# Fitting a minibinder to a greasy patch with a charged rim

This site on a DinB-like domain-containing protein from Calditrichota mixes hydrophobic side chains with acids and bases. A binder has to cover the oily surface while compensating any polar groups it strips of water.

Target sequence: MNEVYRKSLIKNIEENFKDFQSILYSLQQKDSEENRSSSDTLRDFFTTLMAVEEDVFEMRLKKIIDRENPYLPAIIPDKIKRQNYYDDGTLQEVIEKFLEQKKKLIKFLLNVPYGSWEKTGFHEVEGHVTFEEFIRRMIRNDKLNMSQIRDKYIKIDTDK

Starting minibinder, 64 residues: MKSKEEVEFLKFYYKTLIFISASPAEGKALIKYAEEELKNSPDFEEDRKEGIKEMKEQLKKMEK

Predicted starting complex, target first:
Amino acid sequence: MNEVYRKSLIKNIEENFKDFQSILYSLQQKDSEENRSSSDTLRDFFTTLMAVEEDVFEMRLKKIIDRENPYLPAIIPDKIKRQNYYDDGTLQEVIEKFLEQKKKLIKFLLNVPYGSWEKTGFHEVEGHVTFEEFIRRMIRNDKLNMSQIRDKYIKIDTDK
Amino acid sequence: MKSKEEVEFLKFYYKTLIFISASPAEGKALIKYAEEELKNSPDFEEDRKEGIKEMKEQLKKMEK
């Protein structure tokens, strides 16, 4: 792990943040007709993204920094089934909350020394996993989720 | 027109897909849980089968 590589990973997260901002901007440009049937589904999608980022990524990343090789329990199906994330905002408000959460995560990552990115946690199922590997998974997960949003829910120009 | 029960099922399906891409190590257990639910309570059978197929395809993408 070196500083150039760490910066490249953070740059990818910043690019994902900008891409999510582009999705919000696109929704604001098309808010006349498309909000009727898709709005609740997209809102639920974004509240799920916020929860996954908190429970799967941020919590594990912070444990790895705060402790030496912490135990990382597996997420059980009952937690996913029973999860009822609070969500009384508009679609725009939920996306803005998601973006604010990601911005705070980026600020956290900027303050983590690059040497700490090799620290591990012990995942219940897969064994030792590094901070860096959880970051790479988060970057890939964001890209997959954005592709799904663009293609399935809002039909925005994917060449942007 | 979708019932309340169908909507709640579809929400669980989307949550599970997002969790599989975020944490693939747990993906096999989630798919197994969904397969057992299909066996024990086959309501929305076609939707469950399709969802399980998509979960497996998603997991395969994450394994490289």

A script chose the mutations, applying each set to the best design so far, the baseline. All structures and outcomes here were computed, and none was measured at the bench.

## 1. E26L and Y33F

In binder helix 2, E26 formed a salt bridge with target R60 and a hydrogen bond to the I75 backbone, while Y33 touched P77. Mutating both was predicted to weaken binding sharply. No reliable binding mode emerged, perhaps because leucine can make neither polar interaction.

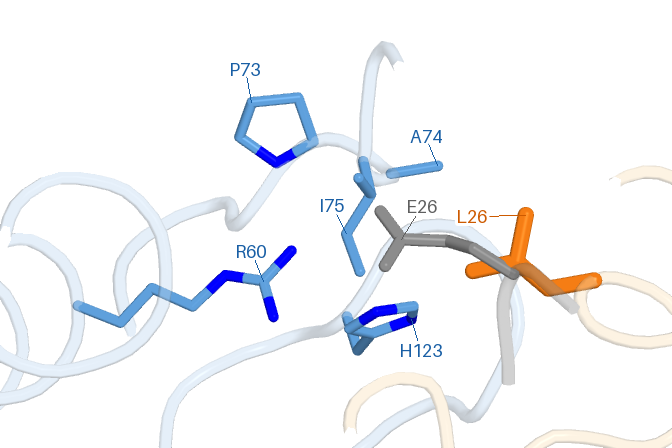
E26L near target R60, I75 and H123, with the old side chain gray, the new one orange and target residues blue. Each close-up shows one of several predicted models, with close polar atoms joined by dashes; the text follows the consensus of the predictions, so the two can differ.

## 2. M1S, S23N, A25S and Y33F

Binder M1 had no lasting contact, loop residue S23 grazed target R60, A25 touched V125 and E126, and Y33 met P77. For predicted binding, the set was strongly beneficial, and it became the baseline.

N23 hydrogen-bonded to target R60 and S25 to E126, while F33 spread across P77, D78 and K81. Small polar groups plausibly suited the charged rim, though no mutation could be credited alone.

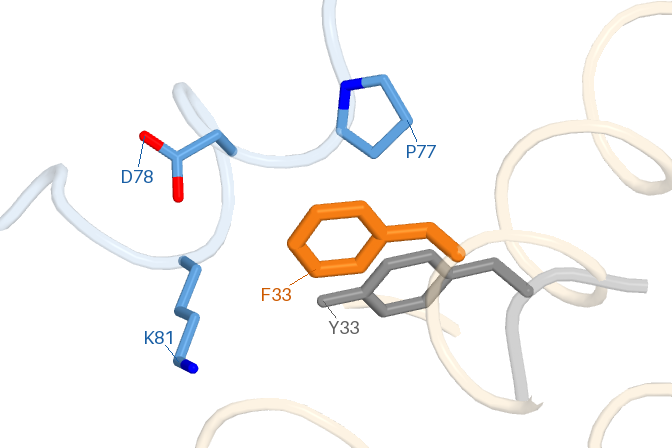
Y33F beside target P77, D78 and K81.

## 3. K11S, F12E, I18V and A22Y

Along binder helix 1, K11 brushed target D44, F12 covered I80 and K81, I18 met F45 and T48, and A22 touched F57. The computed outcome was a large loss of binding. The binder docked differently, with Y22 reaching target R137 and N141 and the other three largely disengaged, suggesting a disrupted hydrophobic face.

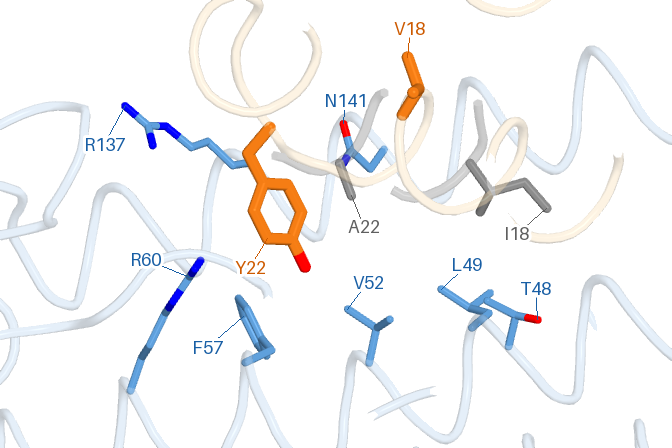
A22Y and I18V among target T48, F57, R137 and N141.

## 4. K11N, F12W, N23T and E26T

Binder N23 and E26 both held target R60, with K11 near D44 and F12 against I80. Modelled binding fell far below the baseline. The candidate had no dependable placement, possibly because threonine was too short to replace either partner of the arginine.

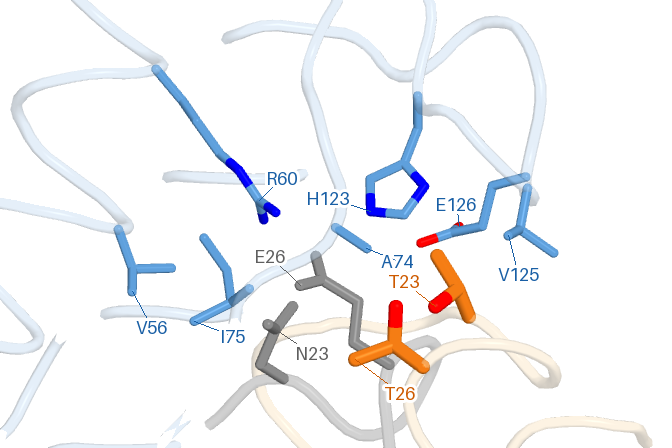
E26T and N23T around target V56, R60 and H123.

## 5. Y14V and S25I

Binder Y14 rested on target F45, and S25 hydrogen-bonded to E126. These two mutations greatly weakened predicted binding. V14 still touched target F45, and I25 met V125 and E126 without the hydrogen bond. Those modest changes hardly explained the loss, although both new residues are beta-branched, a shape helices tend to dislike.

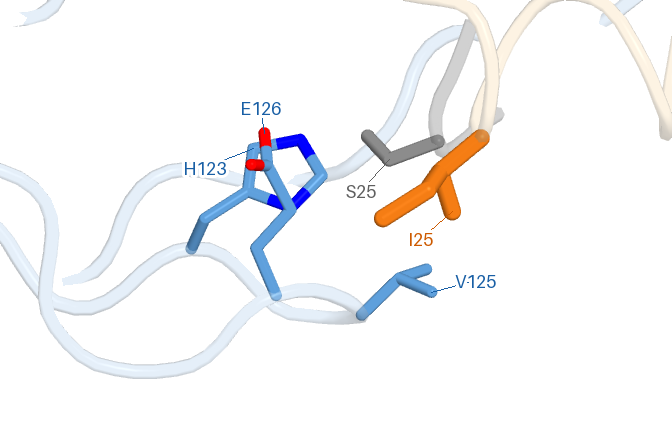
S25I beside target H123, V125 and E126.

## 6. I18N and M62K

Binder I18 lay against target F45 and T48, while M62 in helix 3 skimmed R140 and L144. The pair was highly detrimental to expected binding. No convincing complex formed, perhaps reflecting the cost of burying an amide against hydrophobic surface.

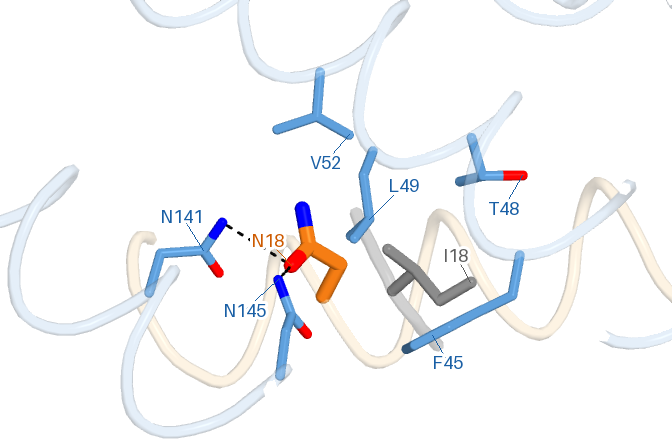
I18N among target F45, T48, L49 and V52.

## 7. F19Y and A29D

Binder F19 sat among target V52, V56, I75 and I80, and A29 grazed P77. The outcome was a gain in predicted binding, and both mutations were carried forward.

Y19 kept those hydrophobic neighbours and added a hydrogen bond to target D55, whereas D29 found no regular partner. The added hydroxyl was the likelier contributor, but was not tested alone.

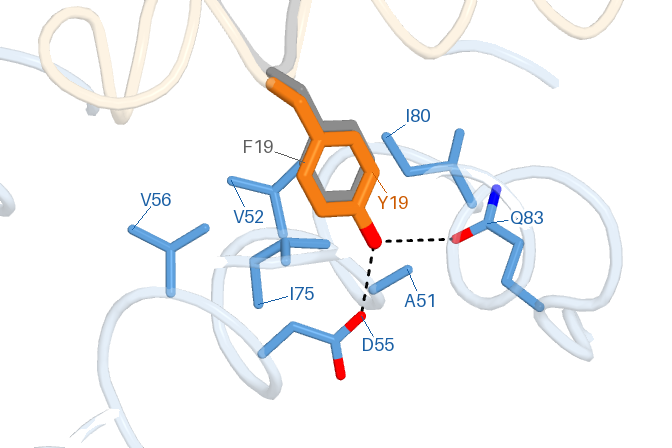
F19Y among target V52, D55, V56, I75 and I80.

## 8. Y14R and S21N

Binder Y14 touched target F45 and hydrogen-bonded to its backbone, while S21 brushed N141 and L144. Computed binding came out about level with the baseline, which stayed. R14 disengaged and N21 leaned on target L144, suggesting that the tyrosine's contacts were dispensable or compensated.

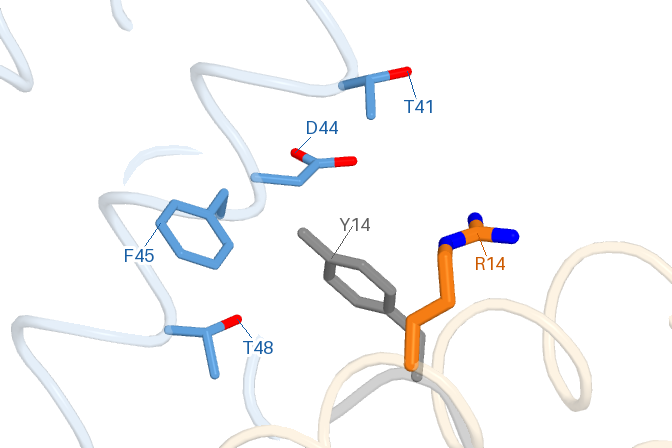
Y14R near target T41, D44, F45 and T48.

## 9. A22L and F33W

Binder A22 touched target F57, and F33 covered P77 and K81. Enlarging both was predicted to weaken binding severely. W33 kept its partners, but L22 left target F57 for R137, M138 and N141, and binder I18 lost target F45. Leucine's bulk may have displaced helix 1.

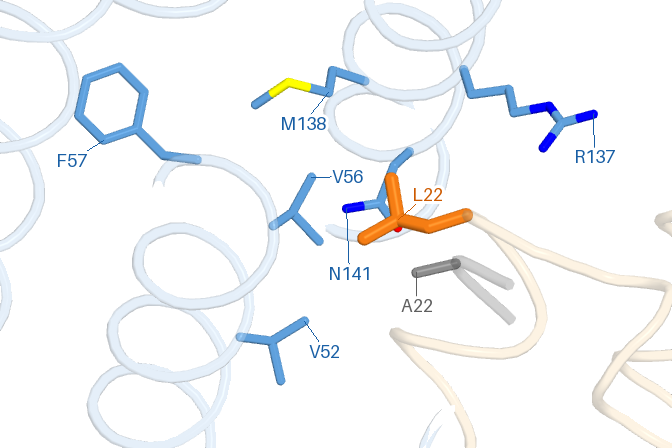
A22L among target F57, R137, M138 and N141.

## 10. Y19P, D29E, F33K and E37F

Binder Y19 bonded to target D55, D29 was free, F33 covered P77, and E37 paired with K81. For modelled binding, this combination was very damaging. The binder's position became uncertain. Proline probably distorted helix 1 while removing its best-connected ring, and helix 2 gave up an aromatic and a salt-bridging acid too.

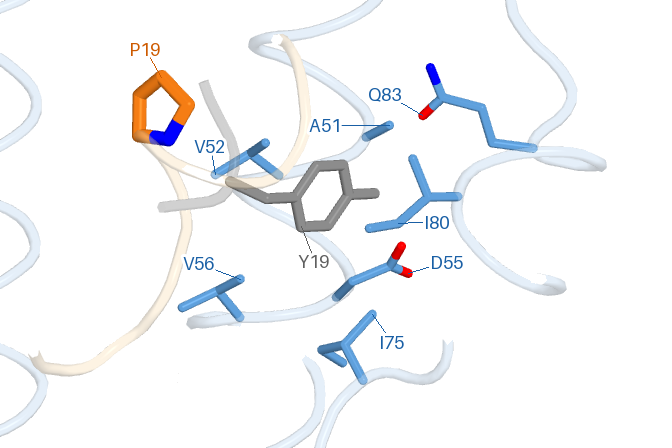
Y19P laid onto the earlier design's pose, near target V52, D55 and I80.

## 11. Y14S and Y19M

Binder Y14 and Y19 hydrogen-bonded to the target's F45 backbone and D55, respectively. The predicted outcome was a loss of binding. S14 lost contact, while M19 retained the hydrophobic neighbours but not target D55. Methionine thus seemed a partial substitute, though the serine may also have mattered.

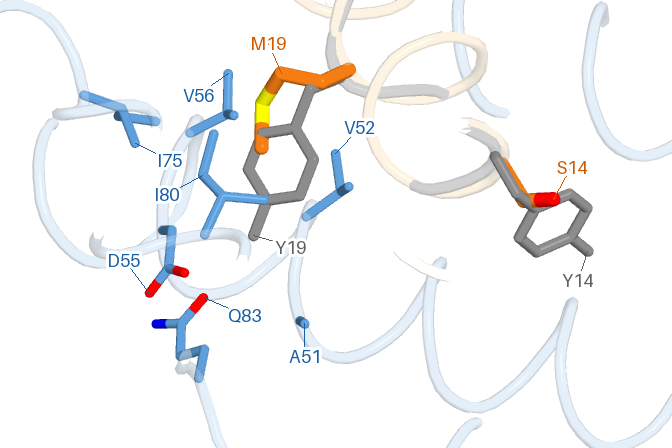
Y19M and Y14S, with target V52, D55, I75 and I80.

## 12. K11R, I18L, A22V and E26K

Binder K11 was unengaged, I18 touched target F45, A22 met F57, and E26 paired with R60. Expected binding dropped far beneath the baseline. No trustworthy arrangement appeared, plausibly because lysine put a positive charge beside the target's arginine.

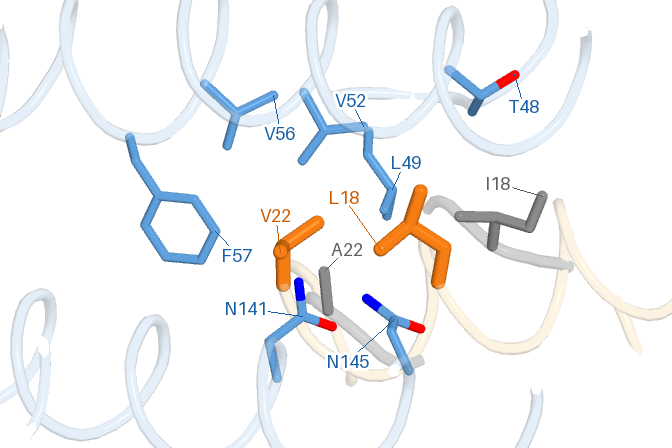
I18L and A22V near target T48, V52 and F57.

## 13. Y14K, K15L, I18L and F33W

Binder Y14 and I18 shared target F45, K15 lay along T48 and I80, and F33 covered P77. Together, the mutations weakened computed binding substantially. K14 disengaged, yet the other three kept their partners, so the contacts left the size of the loss unexplained.

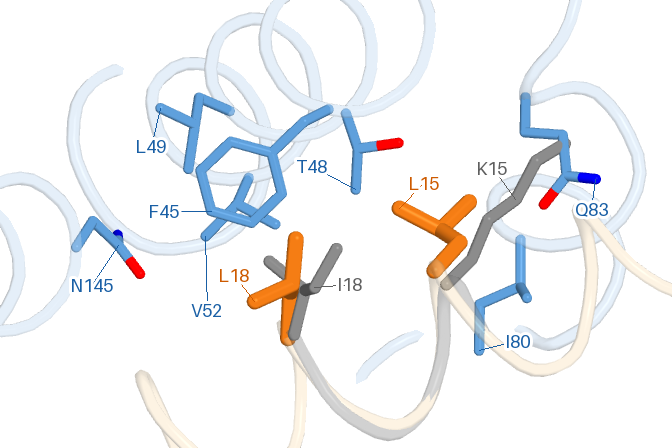
K15L and I18L beside target F45, T48 and I80.

## 14. A22I and E26D

Binder A22 touched target F57, while E26 linked R60, H123 and the I75 backbone. For predicted binding, the pair was strongly detrimental. D26 preserved those polar links, but I22 traded target F57 for V56, F134, R137 and M138. Extra bulk, a shorter acid or both may have strained the fit.

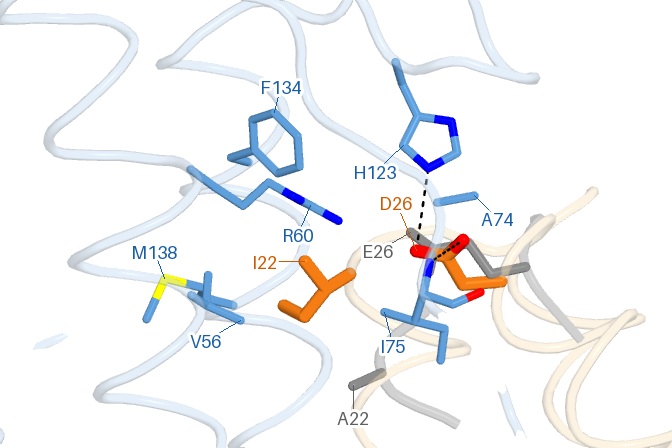
E26D and A22I among target R60, H123, F134 and M138.

## 15. I18V, N23D, E26R and M62I

Binder I18 touched target F45, N23 and E26 held R60, and M62 met L144. The modelled outcome was a steep loss of binding.

D23 took over the salt bridge to target R60 but sat close to the target's negative E126, and binder Y19 lost its bond to target D55. Relocating the acid apparently carried costs elsewhere.

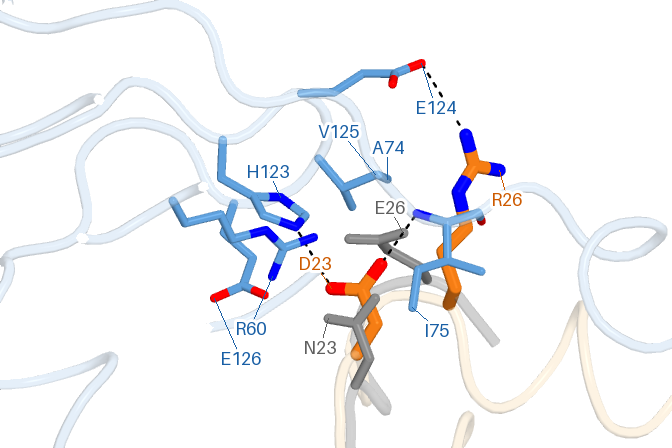
E26R and N23D near target R60, H123 and E126.

## 16. S21L and N23Y

Binder S21 skimmed target N141 and L144, and N23 touched V56 while bonding to R60. Computed binding finished well short of the baseline. The docking was unresolved, perhaps because two larger side chains crowded the turn after helix 1.

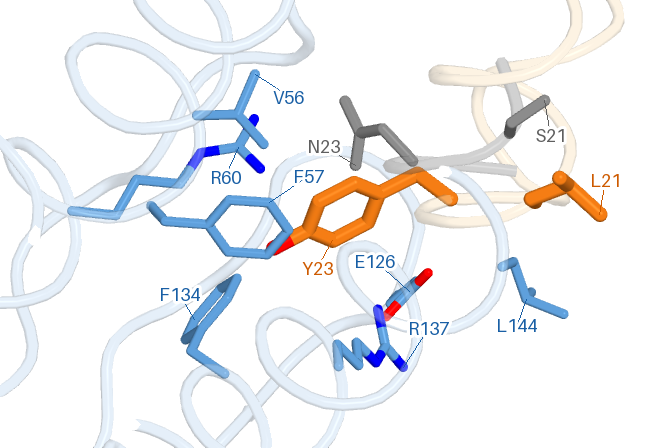
N23Y and S21L among target V56, R60 and L144.

## 17. K15T, I18V, A22H and E26M

Binder K15 and I18 shared target T48, A22 met F57, and E26 paired with R60. These interface mutations were expected to weaken binding drastically. No credible placement remained, consistent with losing the acid while enlarging the alanine, though the effects could not be separated.

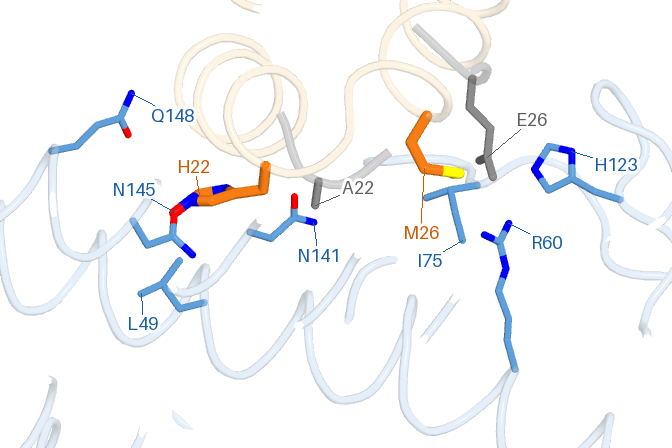
E26M and A22H near target R60, H123 and N141.

## 18. F12W, Y14E, S25R and E26W

Binder F12 covered target P77, I80 and K81, Y14 met F45, S25 bonded to E126, and E26 held R60. For predicted binding, the set was deeply unfavorable. The complex was poorly defined, possibly because a bulky indole could not replace the glutamate's polar network.

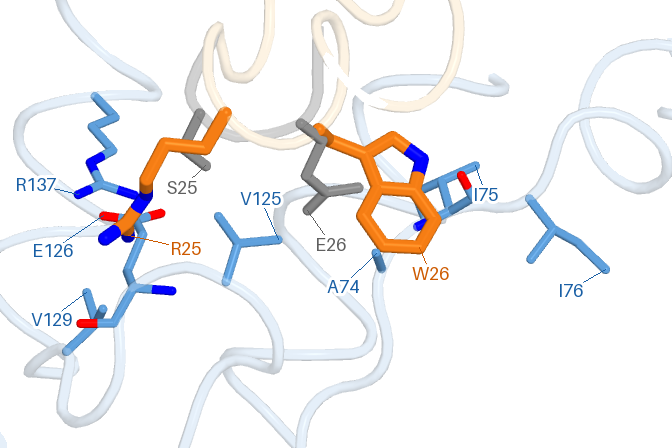
E26W and S25R laid onto the earlier design's pose, near target A74, I75 and E126.

## 19. E5K, S25K, D29K and F33Y

Binder E5 and D29 lacked stable contacts, S25 bonded to target E126, and F33 covered P77 and K81. The outcome was no real change in predicted binding, so the baseline stayed.

K25 lost the hydrogen bond, but K29 formed a salt bridge with target E124 and Y33 hydrogen-bonded to K81. These exchanges may have cancelled out.

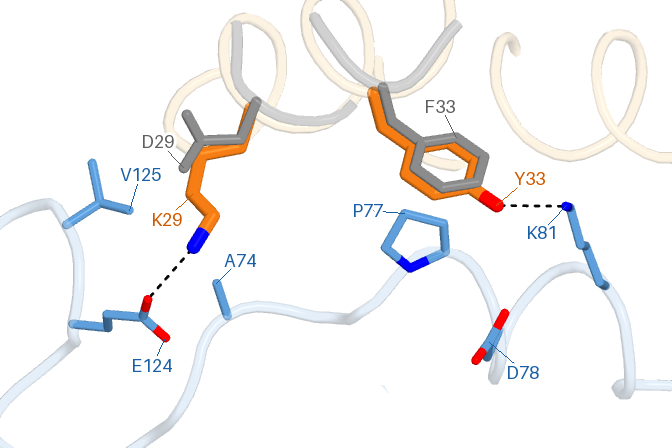
F33Y and D29K beside target P77, K81 and E124.

## What this target wants

Candidate 7 was the best design, with predicted binding far above the start. It carried M1S, S23N, A25S and Y33F, plus F19Y and A29D.

Final sequence: SKSKEEVEFLKFYYKTLIYISANPSEGKDLIKFAEEELKNSPDFEEDRKEGIKEMKEQLKKMEK

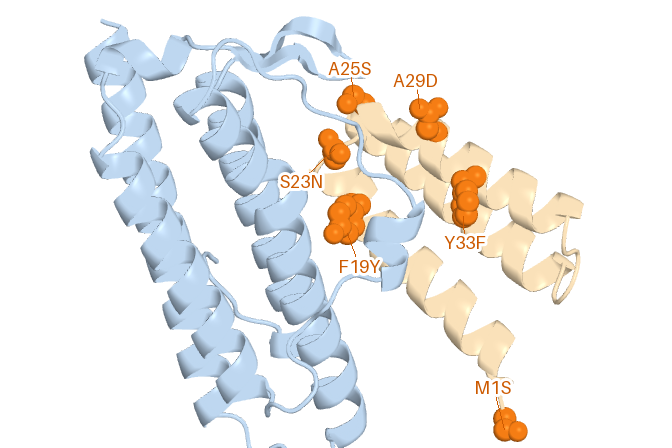
The final complex, with the target pale blue, the binder pale orange and side chains changed from the start as orange spheres.

The predictions favored a hydrophobic binder face built from F12, I18, Y19, L30 and an aromatic at 33, supported by the long side chain of K15. Tyrosine at 19 appeared especially apt, covering nonpolar surface while reaching target D55.

At the rim, they favored binder E26 against target R60, H123 and the I75 backbone, alongside the compact hydrogen bonders N23 and S25, with E37 facing target K81. Binder positions 14, 21, 25, 29 and 33 accepted some polar alternatives.

The predictions argued against replacing binder E26 or I18, enlarging A22, or removing the ring at 19. Every candidate that did so fared worse, although each carried other mutations too.